The target is Holliday junction resolvase from Thermaceae.

Target sequence: MKGKAPKRKGSRVEREVLALLREAGLEARRVPLSGSAPGYPGDLEVDIPGLGKVLVEVKARKRVALEAWLEGRGLLVLKPDRRPPLAVLPLQALLQLVQAGKEEA

Starting minibinder: MSDEEEVEFELREGEVYALPYDEKKLNSPRSQEILREMSRVLREMILEAGATLSVIEDSKGELAAVIRLPNSKEADELAQKFFEVAKKLVQ

The predicted pose of the binder on its target:
Amino acid sequence: MKGKAPKRKGSRVEREVLALLREAGLEARRVPLSGSAPGYPGDLEVDIPGLGKVLVEVKARKRVALEAWLEGRGLLVLKPDRRPPLAVLPLQALLQLVQAGKEEA
Amino acid sequence: MSDEEEVEFELREGEVYALPYDEKKLNSPRSQEILREMSRVLREMILEAGATLSVIEDSKGELAAVIRLPNSKEADELAQKFFEVAKKLVQ
């Protein structure tokens, strides 16, 4: 076989997220071998003031049962009985949180 | 290895807390202070409670951040605190 295996389908979304993080003024980079090797943490590494280096996993095009809940709503916090809690918010909302915290640090 | 992970929940009344979010309405000094408070809770989630961060693209191409917390009393309390602070944005 002369070529490498096809690239992972998550690369487009990963690049999009990386660009948005940088546009928001954060230092961010791809983790080497990210998304292609089991056992490696996260896909991106982001320097967030007050938090340090945060590993971020990027997932492309997933079926998300909560999409109907998010339509017309912005922030979702799930506290299911006997299951781990979850908070879901638009990426833009996360960036506004980080920017606000950056000024405090 | 599979890239086909799914984020699925059974949504039950009483287990879901939802708030409107409008980025255009968050520029006031009061809203910015609330965002700073939410940021402090986020810091506790990640640094103290072991929360992890993911970004997903939904079926409409919109990007969402997902903060996953472990199944612990501390994590439950921080999730509740995060929601209570966020409620101030709509008051």

All structures and mutation effects described here come from computational predictions, and none has been measured.

## Trial 1: L19R+R36E

Binder L19, in the first strand, pairs its backbone with target L75 and rests against that residue. Binder R36, in the second helix, touches target A100.

The variant is predicted to bind worse, so the starting design stays. E36 still meets target A100, but R19 only grazes target G74 and L75. Backbone pairing is lost both there and between binder E15 and target K79. A charged side chain beside a leucine may unsettle the strand, though the two mutations are not tested separately.

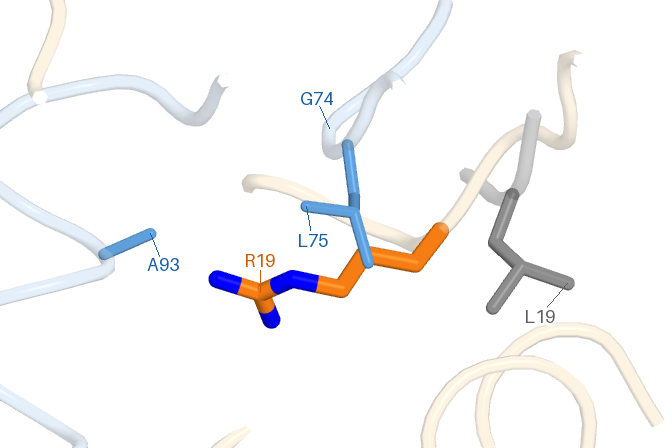
L19R near target G74, L75 and A93, with the old side chain in gray, the new one in orange and target residues in blue. Throughout, dashed lines are the polar contacts of just the one model drawn; the discussion ignores those that don't recur across predictions.

## Trial 2: E10A+E23Y

Binder E10, in the first helix, has no consistent partner, and loop residue E23 only brushes target Q92 and Q96.

This pair is predicted to bind better and becomes the best design so far. A10 settles against target L78 and P80, while binder F9 leaves its leucine partners. Y23 lies across target R73, P90, Q92, A93 and Q96, with a backbone hydrogen bond to Q96. Both mutations replace a largely idle charge with nonpolar contact, so either could explain the gain.

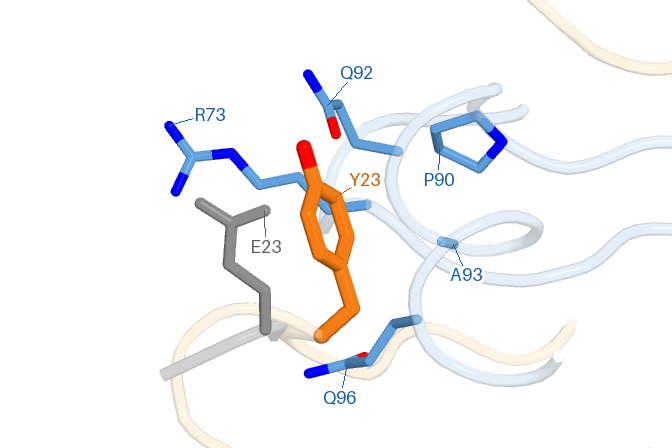
E23Y beside target R73, P90, Q92, A93 and Q96.

## Trial 3: Y17I+A65P

Binder Y17, in the first strand, pairs with the backbone of target V77 and touches V77 and K79. In the third strand, binder A65 pairs with target L89 and contacts L91 and L94.

Predicted binding is worse, and both mutations are dropped. P65 reaches target L89, P90, L91 and L94, whereas I17 keeps only its backbone pairing. Losing the aromatic ring's contacts is a plausible cost. Proline, which cannot donate a backbone hydrogen bond, may also strain the strand, although a link to target L89 survives.

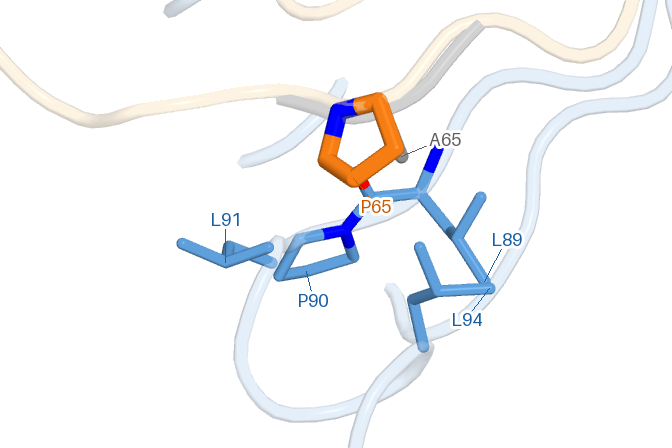
A65P among target L89, P90, L91 and L94.

## Trial 4: D3P+A64F

Binder D3, early in the first helix, sits near the like charge of target E57. Binder A64, in the third strand, makes only faint contact around target L66 and V88.

The result is predicted to bind better and is carried forward. P3 rests on target E57 and K59, and F64 meets target L66, V88, L89 and P90. Relief of charge repulsion may help, and proline often suits the start of a helix. The ring's share of the gain is unclear.

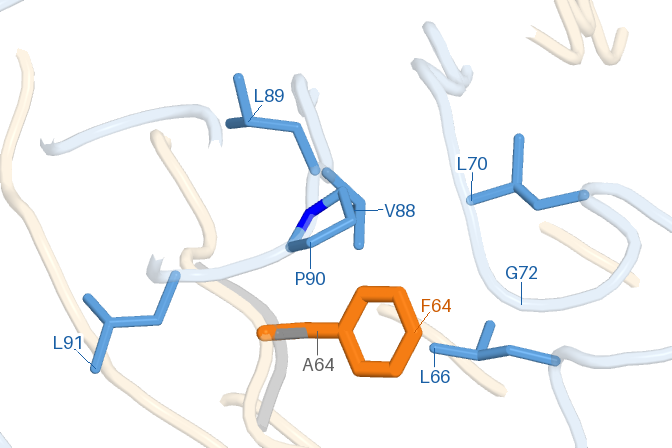
A64F with target L66, V88, L89, P90 and their neighbors.

## Trial 5: L19V+F64A

Binder L19 holds its backbone pairing with target L75, while binder F64 covers target L66, V88, L89 and P90.

With valine at 19 and alanine back at 64, the design is predicted to bind better and becomes the best design so far. V19 keeps the pairing, and A64 again makes little contact. The contacts offer no clear explanation, but valine's preference for strands may contribute. The ring at 64 appears dispensable in this combination.

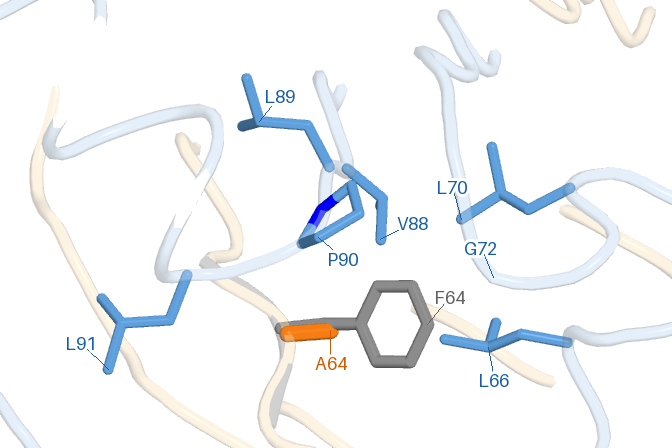
F64A facing target L66, V88, L89, P90 and L91.

## Trial 6: R36D+F83A

Binder R36 lies against target A100 and E104, and binder F83, in the third helix, touches target V77.

Predicted binding is about the same, so neither mutation is kept. D36 hydrogen bonds to the backbone of target G101, and A83 still reaches target V77. Tolerance of an acid at 36 suggests that L19R is the more harmful mutation in trial 1.

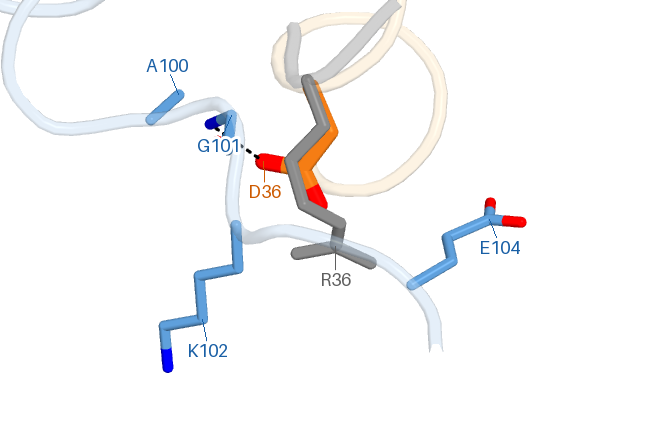
R36D near target A100, G101, K102 and E104.

## Trial 7: E4R+I46E

In the first helix, binder E4 contacts target K59, K62 and V64 and hydrogen bonds to the backbone of R61. Binder I46, in the second helix, leans on target L51.

The variant is predicted to bind worse and is set aside. R4 now lies by target V64 and W69, and binder E8 loses its salt bridge to target K62. E46 trades the leucine contact for a backbone hydrogen bond with target G50. Both seem mismatched: one brings positive charge to a basic patch, the other an acid to a nonpolar one.

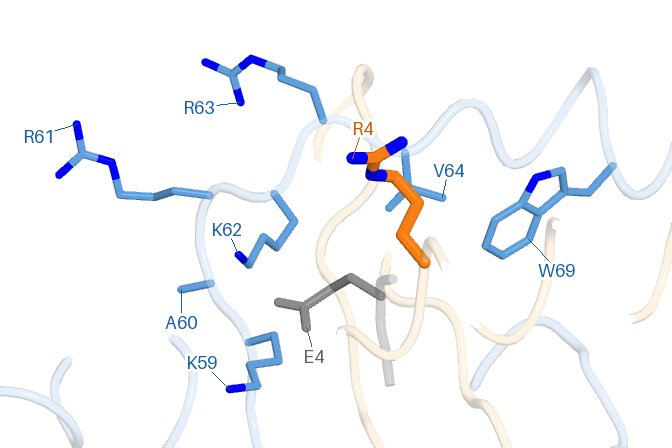
E4R with the target stretch from K59 to V64, and W69.

## Trial 8: M1A+L63Y

Binder M1 scarcely reaches target R83. Binder L63, in the third strand, fits against target E16, V17 and L91 and pairs with the L91 backbone.

Binding is predicted to be worse, and the pair is rejected. A1 has no stable partner. Y63 keeps the leucine's contacts, adds target V13 and L20, and hydrogen bonds to E16. Elsewhere, binder E4 and E8 lose polar links to target R61 and K62, so the larger ring may shift the fit.

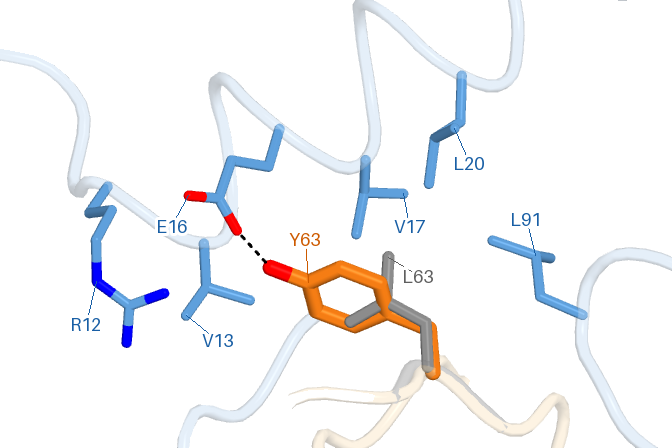
L63Y among target V13, E16, V17, L20 and L91.

## Trial 9: F9E+Y23F

Binder F9, in the first helix, touches target P80 and R83. Binder Y23 spans target R73, P90, Q92 and A93.

The design is predicted to bind about equally well and is not adopted. E9 forms a salt bridge with target R83, while F23 retains the tyrosine's partners except R73. The new charge pair may offset the one lost between binder D22 and target R73.

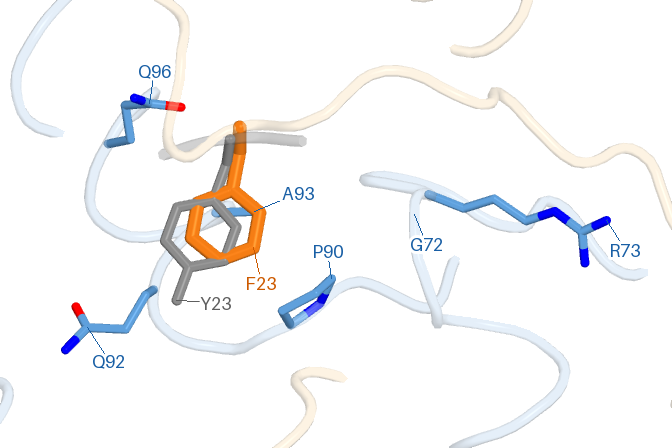
Y23F beside target R73, P90, Q92, A93 and Q96.

## Trial 10: E6Y+K24Y

Binder E6, in the first helix, contacts target L86, and loop residue K24 sits against the like charge of target R73.

There is no appreciable change in predicted binding, and the best design so far stands. Y6 keeps target L86 and hydrogen bonds to the backbone of P84, while Y24 hardly meets R73. Binder R68 loses contact with target P84 and L86, so Y6 may simply take over its role.

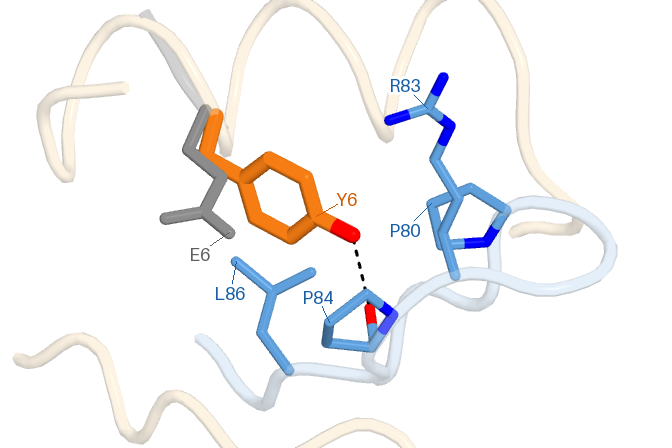
E6Y near target P80, R83, P84 and L86.

## Trial 11: D58T+N71A

Binder D58, ending the second strand, touches target L66. Loop residue N71 contacts target R83 and P84 and hydrogen bonds to the backbone of R82.

Predicted binding holds level, and neither mutation is retained. T58 adds a hydrogen bond to target E67 as binder S59 loses its own, which looks like an even exchange. A71 gives up nearly all contact, suggesting that the asparagine is not essential.

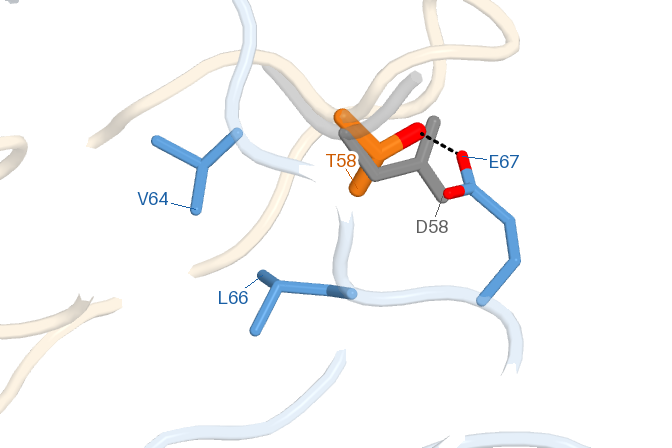
D58T with target V64, L66 and E67.

## Trial 12: A18Q+L42V

Binder A18, in the first strand, skims target W69, L75 and L76. Binder L42, in the second helix, meets target L94.

This variant is predicted to bind much as before and is not kept. Q18 hydrogen bonds to target R73 and touches L76, while the shorter V42 draws back from target L94. The gain and loss may cancel, or both may be minor.

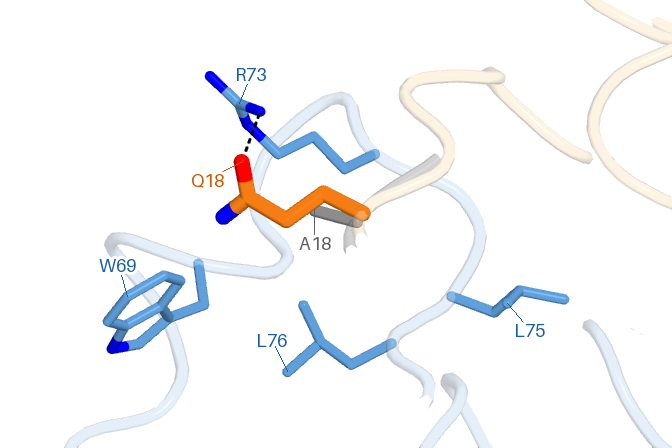
A18Q beside target W69, R73, L75 and L76.

## Trial 13: Y21V+L35Q

Binder loop residue Y21 rests on target G74 and pairs with its backbone. Binder L35, in the second helix, contacts target Q96 and L97.

The prediction shows similar binding, so the best design so far remains. V21 loses the backbone pairing, while Q35 hydrogen bonds to target Q96 and still touches L97. This partly polar patch seems able to accommodate an amide.

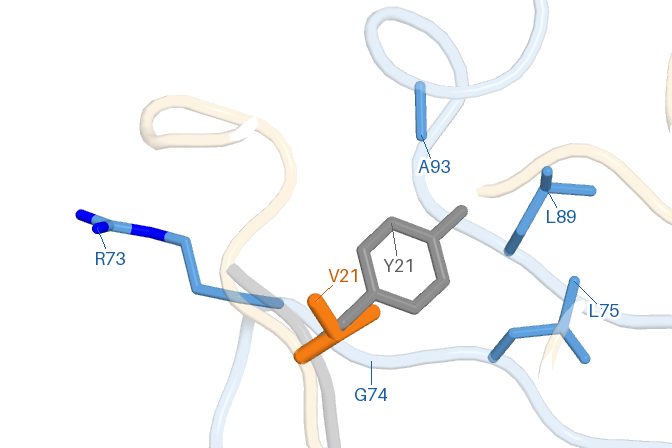
Y21V near target R73, G74, L75, L89 and A93.

## Trial 14: F9D+A10W

These neighbors in the binder's first helix share target P80, with F9 also touching target R83 and A10 touching target L78.

The double mutant is predicted to bind worse and is discarded. D9 makes only slight contact with target R83, while W10 spreads over target L78, P80, R83, P84 and L86. Binder E6 loses target L86. Tryptophan may crowd a site suited to alanine, or aspartate may weaken the helix without making the salt bridge that glutamate forms in trial 9.

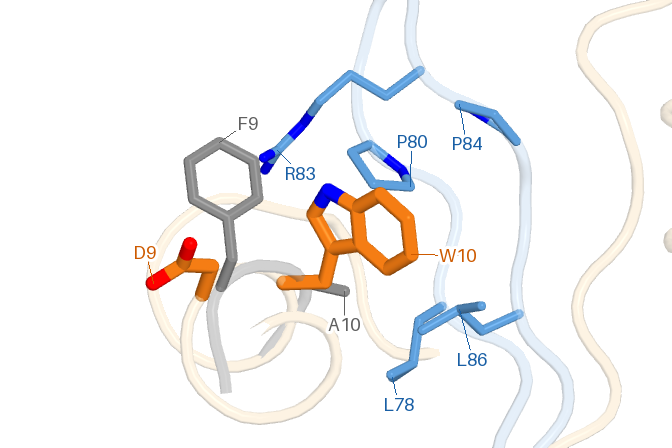
F9D+A10W with target L78, P80, R83, P84 and L86.

## Trial 15: Y23F+N71E

Binder Y23 covers the patch around target P90, and binder N71 lies along target R82, R83 and P84.

Predicted binding is essentially unchanged, and the pair is left out. F23 preserves the tyrosine's contacts, and E71 hydrogen bonds to the backbone of target R83. Together with trial 9, this suggests that the hydroxyl at position 23 adds little to what the ring provides.

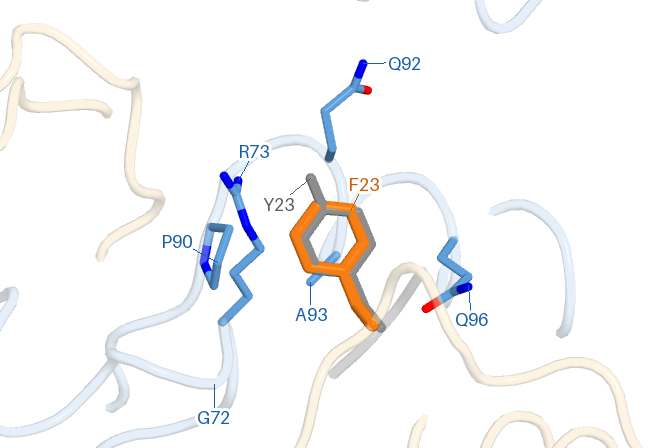
Y23F against target R73, P90, Q92, A93 and Q96.

## Trial 16: R43E+L53V

Binder R43, in the second helix, touches target L51 and hydrogen bonds to the backbone of G50. Binder L53, in the second strand, contacts target V54, V56 and L94 and pairs with target E57.

The variant is predicted to bind comparably and is not carried forward. E43 keeps only target L51, while V53 keeps target V56 and the backbone pairing. These surviving contacts may be the ones that matter.

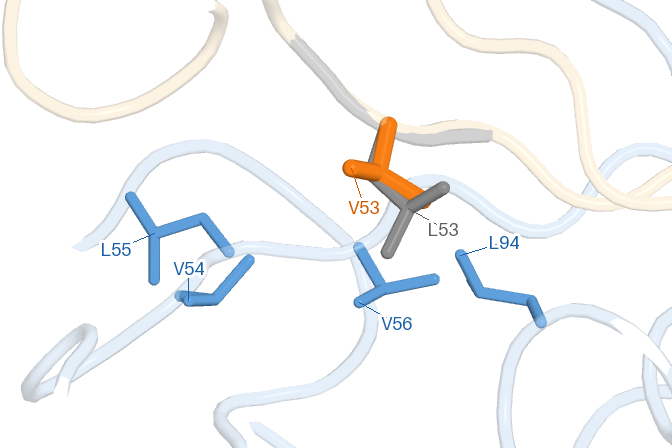
L53V among target V54, L55, V56 and L94.

## Trial 17: R43M+L53I

The same binder positions change again, R43 beside target G50 and L51, and L53 against target V54, V56 and L94.

Binding is predicted to be neither better nor worse, so both original residues stay. M43 touches target L51, and I53 holds target V56, L94 and the strand pairing. Position 43 seems indifferent to charge, and position 53 appears to accept various branched nonpolar side chains.

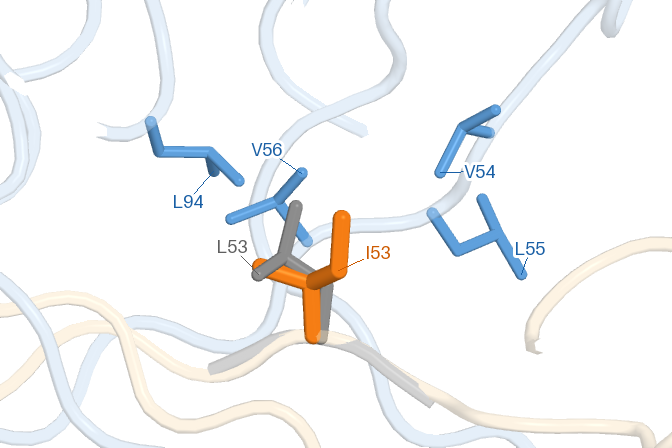
L53I with target V54, L55, V56 and L94.

## Trial 18: R40K+E57M

Binder R40, in the second helix, forms a salt bridge with target E104. Binder E57, in the second strand, bridges to target R12 and R63, touches V13 and pairs with the V64 backbone.

Predicted binding stays about level, and the mutations are not kept. K40 has no lasting contact, while M57 retains target V13, R63 and the pairing. The lost salt bridges may be worth little, as is common where water competes for the charges.

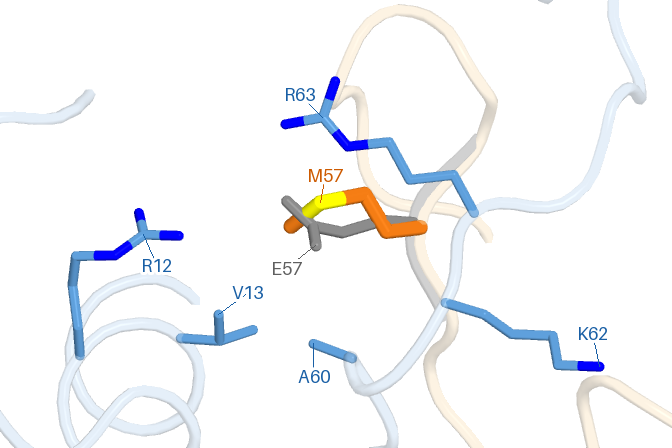
E57M near target R12, V13, A60, K62 and R63.

## Trial 19: S54K+E57W

In the second strand, binder S54 touches target E57. The binder's own E57 lies against target V13 and forms salt bridges with target R12 and R63.

This combination is predicted to bind worse and is dropped. K54 gains a salt bridge to target E57, and W57 contacts target V13, A60 and R63, but binder V55 loses target V17. Since uncharged methionine is tolerated at 57 in trial 18, bulk seems a likelier cause than lost charge, although K54 may share the blame.

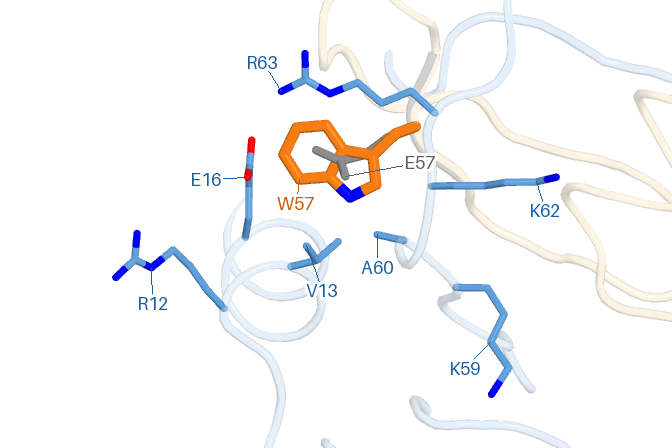
E57W beside target R12, V13, A60, R63 and their neighbors.

## The best design and what the target favors

The best design overall comes from trial 5. It carries D3P+E10A+L19V+E23Y and is predicted to bind far better than the start, with a confidently modelled interface.

Final sequence: MSPEEEVEFALREGEVYAVPYDYKKLNSPRSQEILREMSRVLREMILEAGATLSVIEDSKGELAAVIRLPNSKEADELAQKFFEVAKKLVQ

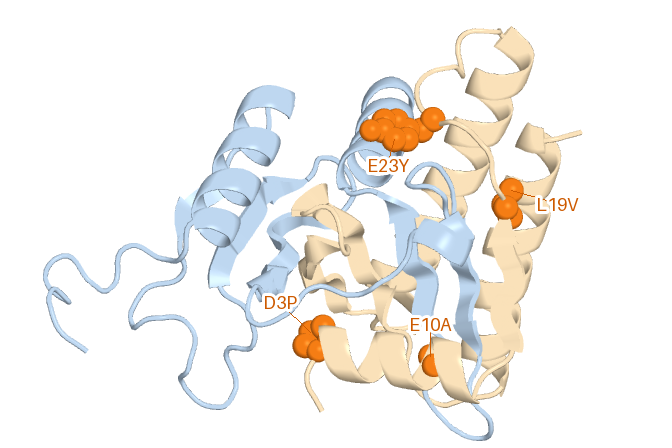
The whole final complex, with the target in pale blue, the binder in pale orange and side chains that differ from the start as orange spheres.

The predictions favor a binder that pairs its strands with the target's and surrounds them with nonpolar contacts. Binder E15, Y17 and V19 pair with target K79, V77 and L75. Binder L53 and V55 pair with target E57 and K59, and binder L63, A65 and I67 with target L91, L89 and A87. The binder's second helix covers target L51, L94 and L97.

The favored side chains are proline at binder position 3, alanine at 10, valine at 19 and an aromatic ring at 23. The predictions also support keeping an acid at 4 near the target's lysines, tyrosine at 17, aliphatic residues at 46, 53 and 63, and alanine at 65. Positions 36, 40, 43 and 71 appear permissive.

Variants predicted to bind worse bring charge to 19 or 46, arginine to 4, aspartate to 9, proline to 65, or large rings to 10, 57 or 63. Because the mutations come in pairs, each assignment is an inference. Across the series, the predictions favor matching size and charge to the site over simply adding contacts.